# Design review: a minibinder against a bacterial CheW-like domain-containing protein

The target was a CheW-like domain-containing protein from bacteria.

Target sequence: MVSAPREVLLFTLAGQRYGLPTEDVRELVRAVRLTPLPRAPDVVEGLLNLHGQLLPVLDLRRRFRHPARPLSAFDHLIVAQAGPRQVALRVDRAEGLRVVAPEEWDETPRELPGVGYVTGAAKLEDGLVLVHDLRGFLSEAESLALDAALVASTERA

Starting binder sequence: MSREERSRRRALAQIRFIRRNPEAAREFFASMGYTEESFRAFVEFMKRALRRFYGIPPEELLQ

Predicted complex (target, then binder):
Amino acid sequence: MVSAPREVLLFTLAGQRYGLPTEDVRELVRAVRLTPLPRAPDVVEGLLNLHGQLLPVLDLRRRFRHPARPLSAFDHLIVAQAGPRQVALRVDRAEGLRVVAPEEWDETPRELPGVGYVTGAAKLEDGLVLVHDLRGFLSEAESLALDAALVASTERA
Amino acid sequence: MSREERSRRRALAQIRFIRRNPEAAREFFASMGYTEESFRAFVEFMKRALRRFYGIPPEELLQ
Repeated sequence: MVSAPREVLLFTLAGQRYGLPTEDVRELVRAVRLTPLPRAPDVVEGLLNLHGQLLPVLDLRRRFRHPARPLSAFDHLIVAQAGPRQVALRVDRAEGLRVVAPEEWDETPRELPGVGYVTGAAKLEDGLVLVHDLRGFLSEAESLALDAALVASTERA
Repeated sequence: MSREERSRRRALAQIRFIRRNPEAAREFFASMGYTEESFRAFVEFMKRALRRFYGIPPEELLQ
């Protein structure tokens, strides 16, 4: 059986290119005004109301330690499944889908100790792109704090 | 400069930035949950990928 090609969504932060597996991506939306979420972890910028569901928005510039930037109408939000929760990822630009042949993919070792937020590297014509596992974008402590903030928000409603 | 040569230079720049800024790289990976051991393994993975994809030998990564 021949390995199937891998499909990734490319996005940029501060001129740097990153990848996400497309199976984690649900939709792309334009940046809109967010509802504040008191007591959320710093990486959580606020809530996106998407079709009546409130999704936490993660500031990926902050996560990847790029200089902070105010939300812009040109920013994209990637709606994705990050383990047990659906989130929106604020990125500078979603650049589109790429099919990566098996020979252009190098998977990180599965025995890598600790958190493996990079699932592998894709060789593209303009460089090497790291493909990320969204489940590593929130620490366990940040996930608990987010859950608590979300519960508090609904109880005050 | 050819597209392949430009791609090779960009890939080198990525890993050299990590090597030249070890404290910032270590702090970043620690904030993402990497231990010292897993950070070192990730760096070795990156070196392997660069060798595999671009033929960049380990000695060139140390420049």

All structures here were computed models of the complex, and every binding outcome was a prediction drawn from them, not a measurement.

## Helix 2 and the target's strands

The first variant carried F29L in binder helix 2, where Phe29 had no lasting contact with the target. Predicted binding was about as strong as in the starting design. Leu29 did not engage the target either, which probably explained the tolerance despite small shifts in other contacts. The starting design remained the current lead.

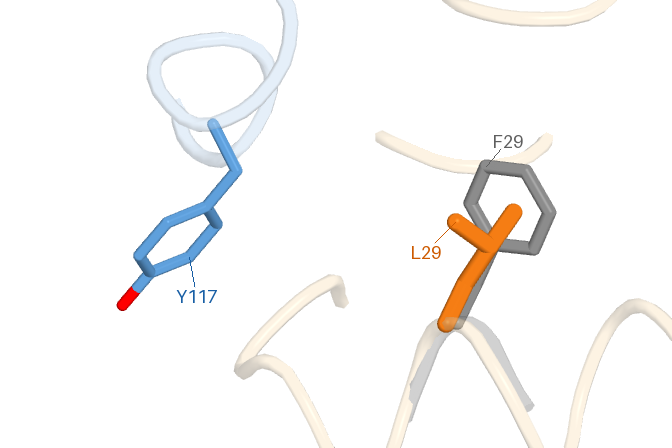
F29L near target Tyr117, with the old side chain in gray, the new one in orange and target residues in blue. Each close-up shows one of several predicted models, with close polar atoms joined by dashes; the description keeps to bonds found in a majority of the models.

Q14N+A49V changed Gln14 in helix 1, which hydrogen-bonded to the backbone of target Leu128, and Ala49 in helix 3, which only grazed target Asp106. The affinity prediction was an improvement over the current lead. Asn14 gave up the hydrogen bond, while Val49 packed against target strand residues Asp106, Ala121 and Leu128. The branched hydrophobic side chain plausibly filled space that alanine had left open, although neither mutation was tested alone. Both were carried forward.

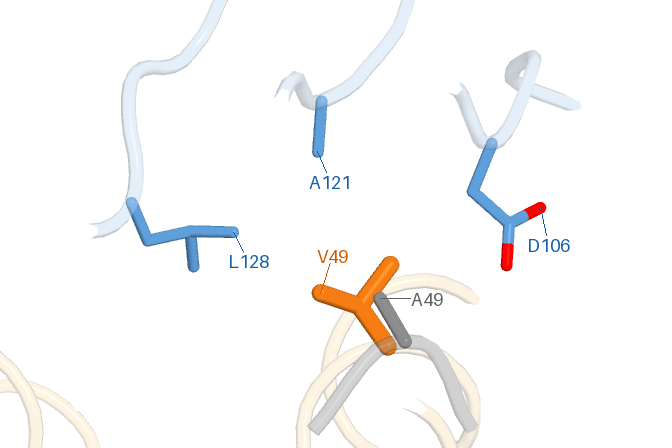
A49V beside target Asp106, Ala121 and Leu128.

## The middle of helix 3

In S7A+A41D+R48Y, binder Ser7 had rested on target Gly127 and hydrogen-bonded to the Leu128 backbone, and binder Ala41 had touched target Leu112. Binder Arg48 had made a salt bridge to target Asp106 and a hydrogen bond to the Glu107 backbone. Together, the mutations pushed predicted binding downward, and they were dropped. Ala7 and Tyr48 lost those polar bonds, though Tyr48 still lay against Asp106. Asp41 gained a hydrogen bond to the backbone of target Gly114 but put a charge beside hydrophobic Leu112. Either the lost bonds or that charge could have been responsible.

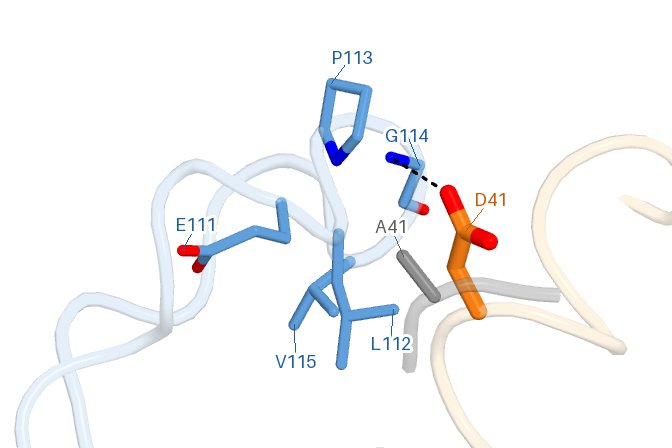
A41D beside the target stretch from Glu111 to Val115.

S31G+F45W replaced binder Ser31, which hydrogen-bonded to target Arg65, and binder Phe45, which lay across target Asp106, Glu107, Thr108, Gly120 and Ala121. In this variant, the modeled bond with the target was about as strong as in the current lead, which stayed in place. Trp45 reached further, to target Pro109, Val118 and Leu130, and hydrogen-bonded to Asp106. However, Gly31 made no steady contact and binder Arg48 lost its salt bridge, so gains and losses may have canceled.

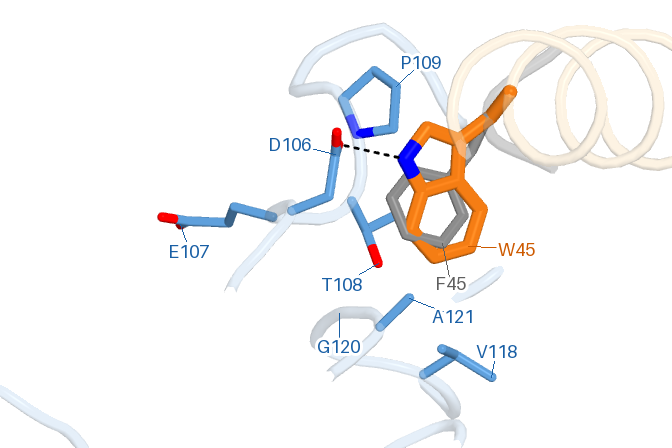
F45W among target Asp106 to Pro109, Val118, Gly120 and Ala121.

## Around target Arg65 and Lys123

F28Q removed a helix 2 ring that leaned on target Arg65. The affinity prediction showed no real departure from the current lead, and the mutation was not kept. Gln28 found no stable partner, suggesting that the ring's contact had contributed little.

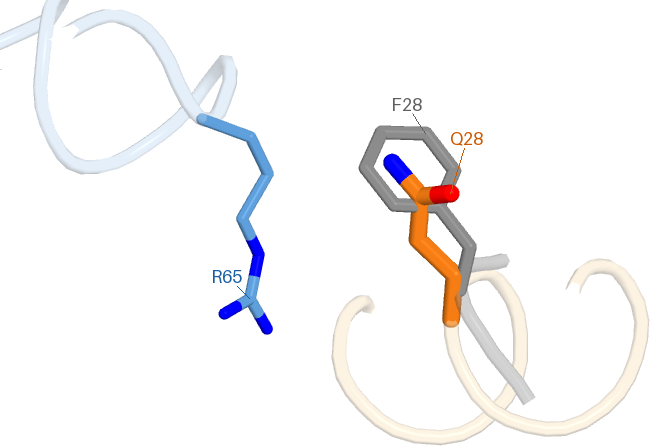
F28Q next to target Arg65.

E4Y+F28D replaced the same ring along with binder Glu4, which formed a salt bridge with target Lys123. The pair moved predicted binding essentially nowhere and was set aside. Tyr4 only brushed target Glu125 and Asp126, while Asp28 formed a salt bridge with Arg65. One charge pair may have replaced the other, or neither mattered much, as is common for salt bridges exposed to water.

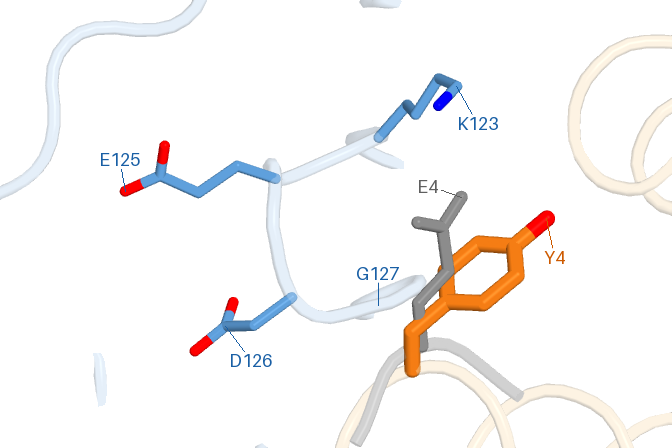
E4Y near target Lys123, Glu125, Asp126 and Gly127.

## Helices 1 and 3 and the loop beyond

S7A+R19E+F45W combined two earlier mutations with one at Arg19 in helix 1, which had no steady target contact. Binder Ser7 still touched target Gly127 and Leu128, and binder Phe45 still covered the patch around target Thr108 and Gly120. In this variant, predicted binding was stronger than in the current lead, and all three mutations were carried forward.

Trp45 again hydrogen-bonded to target Asp106 and spread onto Pro109, Val118 and Leu130, here reaching Leu112 too. Ala7 made only faint contact, and the backbone of binder Phe53 gained a hydrogen bond to target Lys123. Tryptophan's broad ring and hydrogen-bond donor seemed suited to a nonpolar patch with an acidic edge. Because S31G+F45W had been neutral, the gain may also have depended on keeping Ser31, or on S7A or R19E.

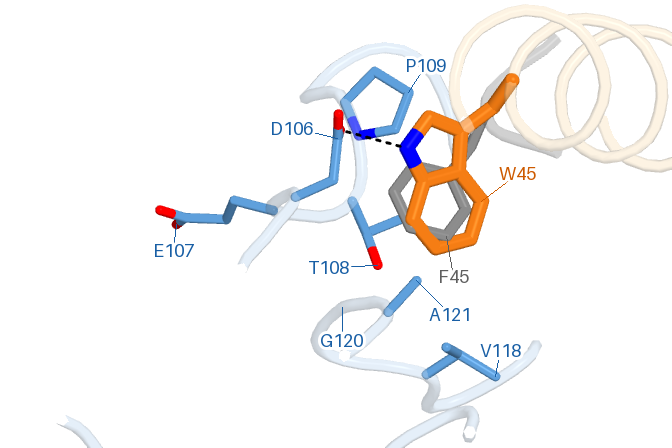
F45W against target Asp106 to Pro109, Val118, Gly120 and Ala121.

R52Y altered a helix 3 arginine that formed a salt bridge with target Asp106 and hydrogen-bonded to the backbones of Glu103 and Trp105. The affinity prediction was a decline from the current lead, so Arg52 stayed. Of those bonds, Tyr52 kept only the one to Glu103. This acidic stretch apparently preferred arginine, whose positive charge and multiple donors a single hydroxyl could not replace.

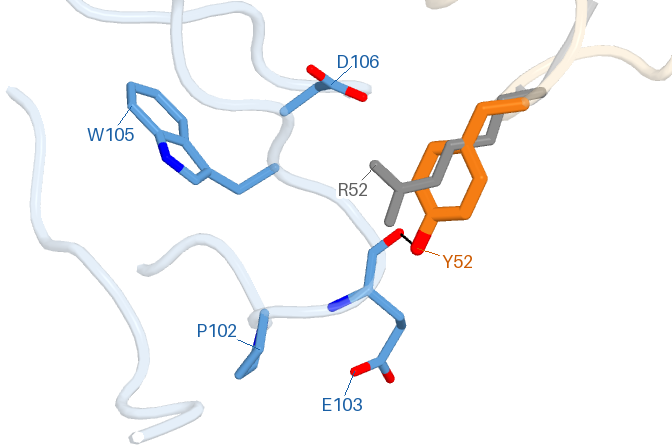
R52Y beside target Pro102, Glu103, Trp105 and Asp106.

R10K+G55D+P57T changed Arg10 in helix 1, which hydrogen-bonded to the backbone of target Asp126, and two residues in the loop after helix 3 that had no lasting target contact. The combination pushed predicted binding upward and became the current lead. None of the new residues engaged the target steadily, so the contacts did not explain the gain.

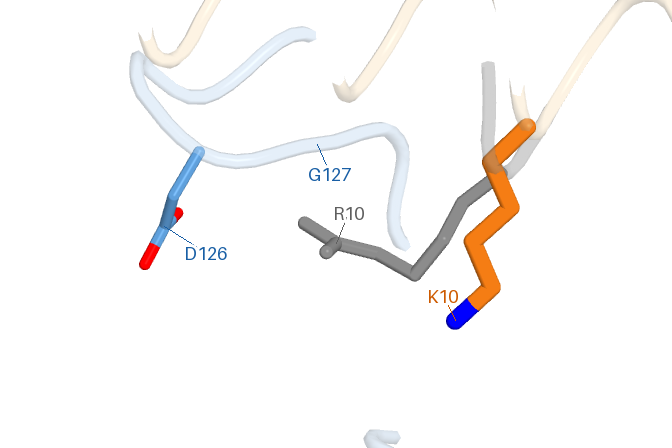
R10K near target Asp126 and Gly127.

## Where helix 3 meets the strands

V49D put a carboxylate where binder Val49 nestled against target Asp106, Ala121 and Leu128. In this variant, predicted binding was far weaker than in the current lead, and Val49 was retained. The binder could not be placed reliably on the target, leaving no new contacts to inspect. Burying a negative charge against nonpolar side chains, next to another aspartate, was the likely cost.

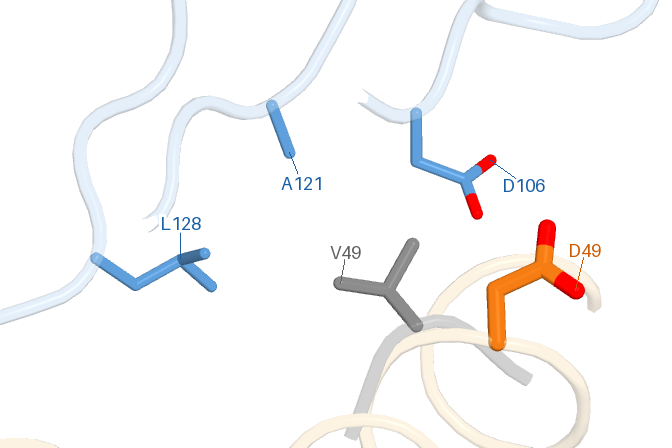
V49D laid onto the earlier design's pose, with target Asp106, Ala121 and Leu128.

R3H+Y34Q+W45N replaced binder Arg3, which touched target Asp126, and binder loop residue Tyr34, which skimmed target Gly114, Gly116 and Val118. It also replaced Trp45, with its broad packing and hydrogen bond to target Asp106. Predicted affinity declined from the current lead, and the variant was discarded. His3 and Gln34 made only glancing contacts, and Asn45 packed against target Leu112 alone. Losing the large ring was the most plausible cause, though it was not isolated.

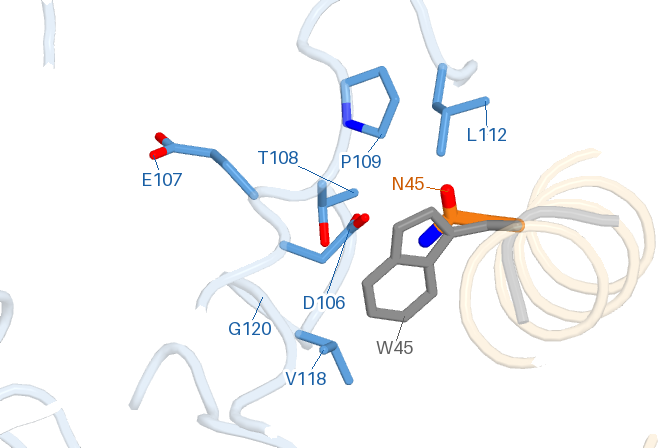
W45N among target Asp106 to Pro109, Leu112, Val118 and Gly120.

## The binder's terminal helices

E4Q neutralized the helix 1 glutamate paired with target Lys123. It left predicted binding basically where it was and was not adopted. Gln4 only grazed target Lys123 and Glu125, which suggested that the salt bridge was dispensable.

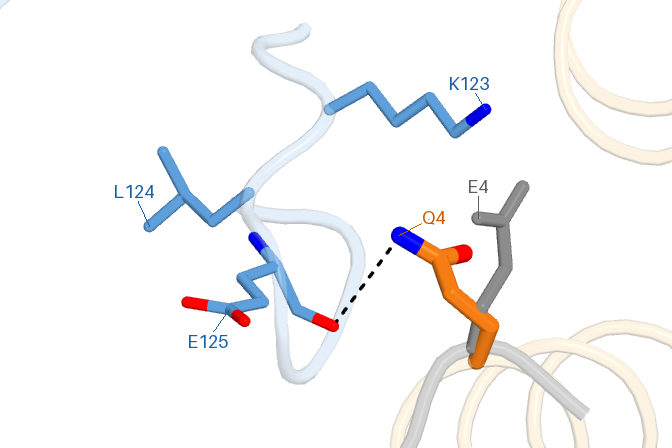
E4Q near target Lys123, Leu124 and Glu125.

L61I changed a helix 4 leucine that made no steady contact with the target. In this variant, the computed bond with the target was stronger than in the current lead, and the mutation was carried forward. Ile61 also lay away from the target, so the interface contacts offered no explanation.

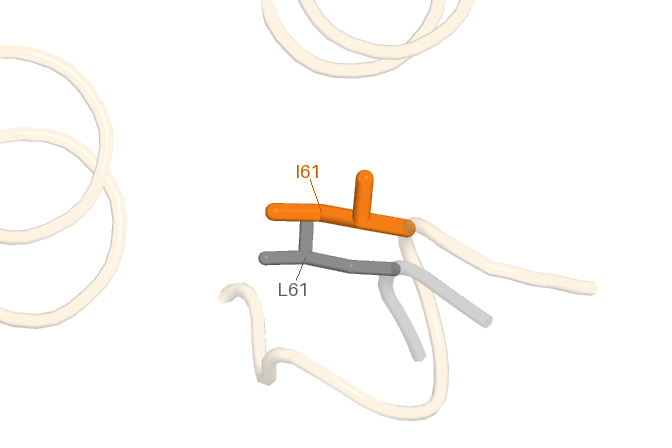
L61I, with no target residue close enough to be drawn.

## The packing face of helices 2 and 3 and their connecting loop

In R3Y+M32E+F53A, binder Arg3 had lightly touched target Glu125 and Asp126, and binder Met32 had rested on target Phe64 and Arg65. Binder Phe53 had packed against target Glu104, Trp105, Asp106, Lys123 and Leu128. The affinity prediction was a large decline from the current lead, and none of the mutations was kept. Tyr3 settled against Asp126, but Glu32 scarcely reached Arg65, and Ala53 held on to Lys123 alone. Stripping hydrophobic packing from two sites probably drove the loss, with each site's share unknown.

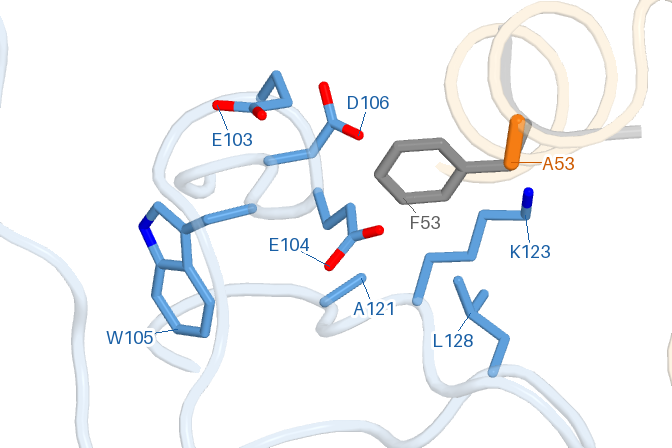
F53A among target Glu103 to Asp106, Ala121, Lys123 and Leu128.

E4D+W45S shortened binder Glu4, the partner of target Lys123, and replaced binder Trp45, which hydrogen-bonded to target Asp106 and covered the surface from Glu107 across to Leu130. The pair pushed predicted binding sharply downward and was rejected. No dependable model of the complex emerged. Since position 4 had tolerated glutamine and tyrosine, the likelier cause was a serine too small and polar to stand in for tryptophan.

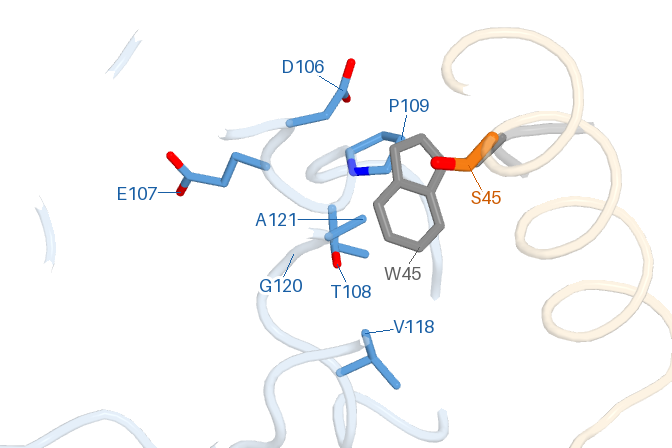
W45S laid onto the earlier design's pose, with target Asp106 to Pro109, Val118, Gly120 and Ala121.

Y34R changed the binder's loop tyrosine, which by then just brushed target Val115 and Val118. In this variant, predicted binding was weaker than in the current lead, so Tyr34 stayed. Arg34 made only slight contact with target Tyr117 and Val118, while binder Ser31 and Met32 lost contacts with target Arg65. The new charge may have unsettled the neighboring end of helix 2.

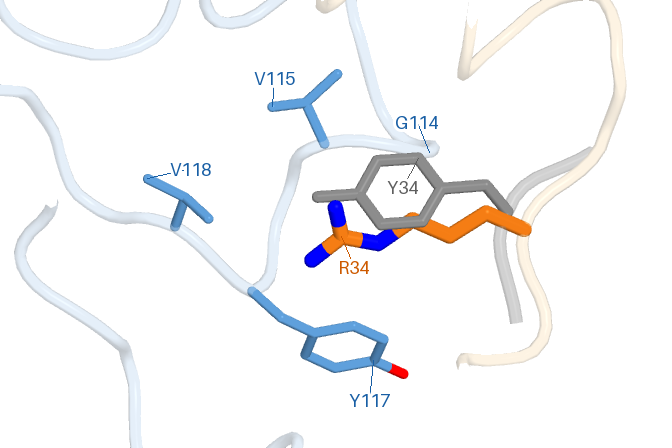
Y34R near target Gly114, Val115, Tyr117 and Val118.

## The whole interface

The best design overall was the lead established by L61I. It carried S7A+R10K+Q14N+R19E+F45W+A49V+G55D+P57T+L61I and was predicted to bind far better than the starting design, through a confidently modeled interface.

Final binder sequence: MSREERARRKALANIRFIERNPEAAREFFASMGYTEESFRAFVEWMKRVLRRFYDITPEEILQ

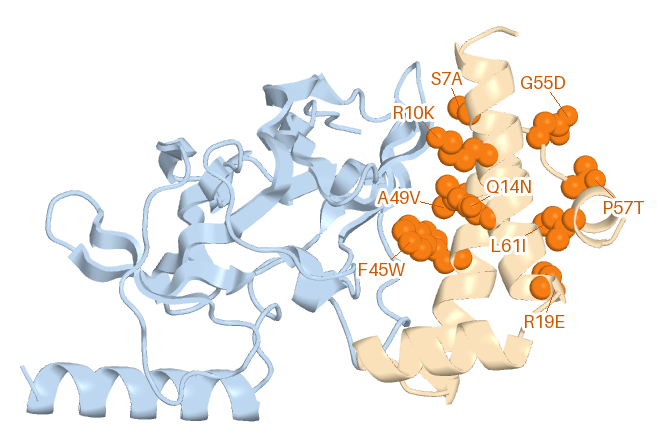
The final complex, with the target in pale blue, the binder in pale orange and side chains that differ from the start as orange spheres.

The predictions favored an interface carried by binder helix 3. Position 45 suited a large aromatic residue, with tryptophan reaching target Pro109, Val118 and Leu130 while hydrogen-bonding to Asp106. Position 49 suited a compact hydrophobic residue such as valine against target Leu128, and position 52 suited arginine, pairing with target Asp106 and the nearby backbone. Binder Phe53 and Met32 also appeared worth keeping for their packing, though they were only changed together.

The predictions disfavored aspartate at binder position 49, tyrosine at 52 and arginine at 34. They also went against combinations that put a small polar residue at 45, or that joined Asp41 with Tyr48. Positions 4, 28 and 29 tolerated the substitutions tried. Some predicted gains came with no new target contacts, so they offered little guidance on what chemistry this surface preferred.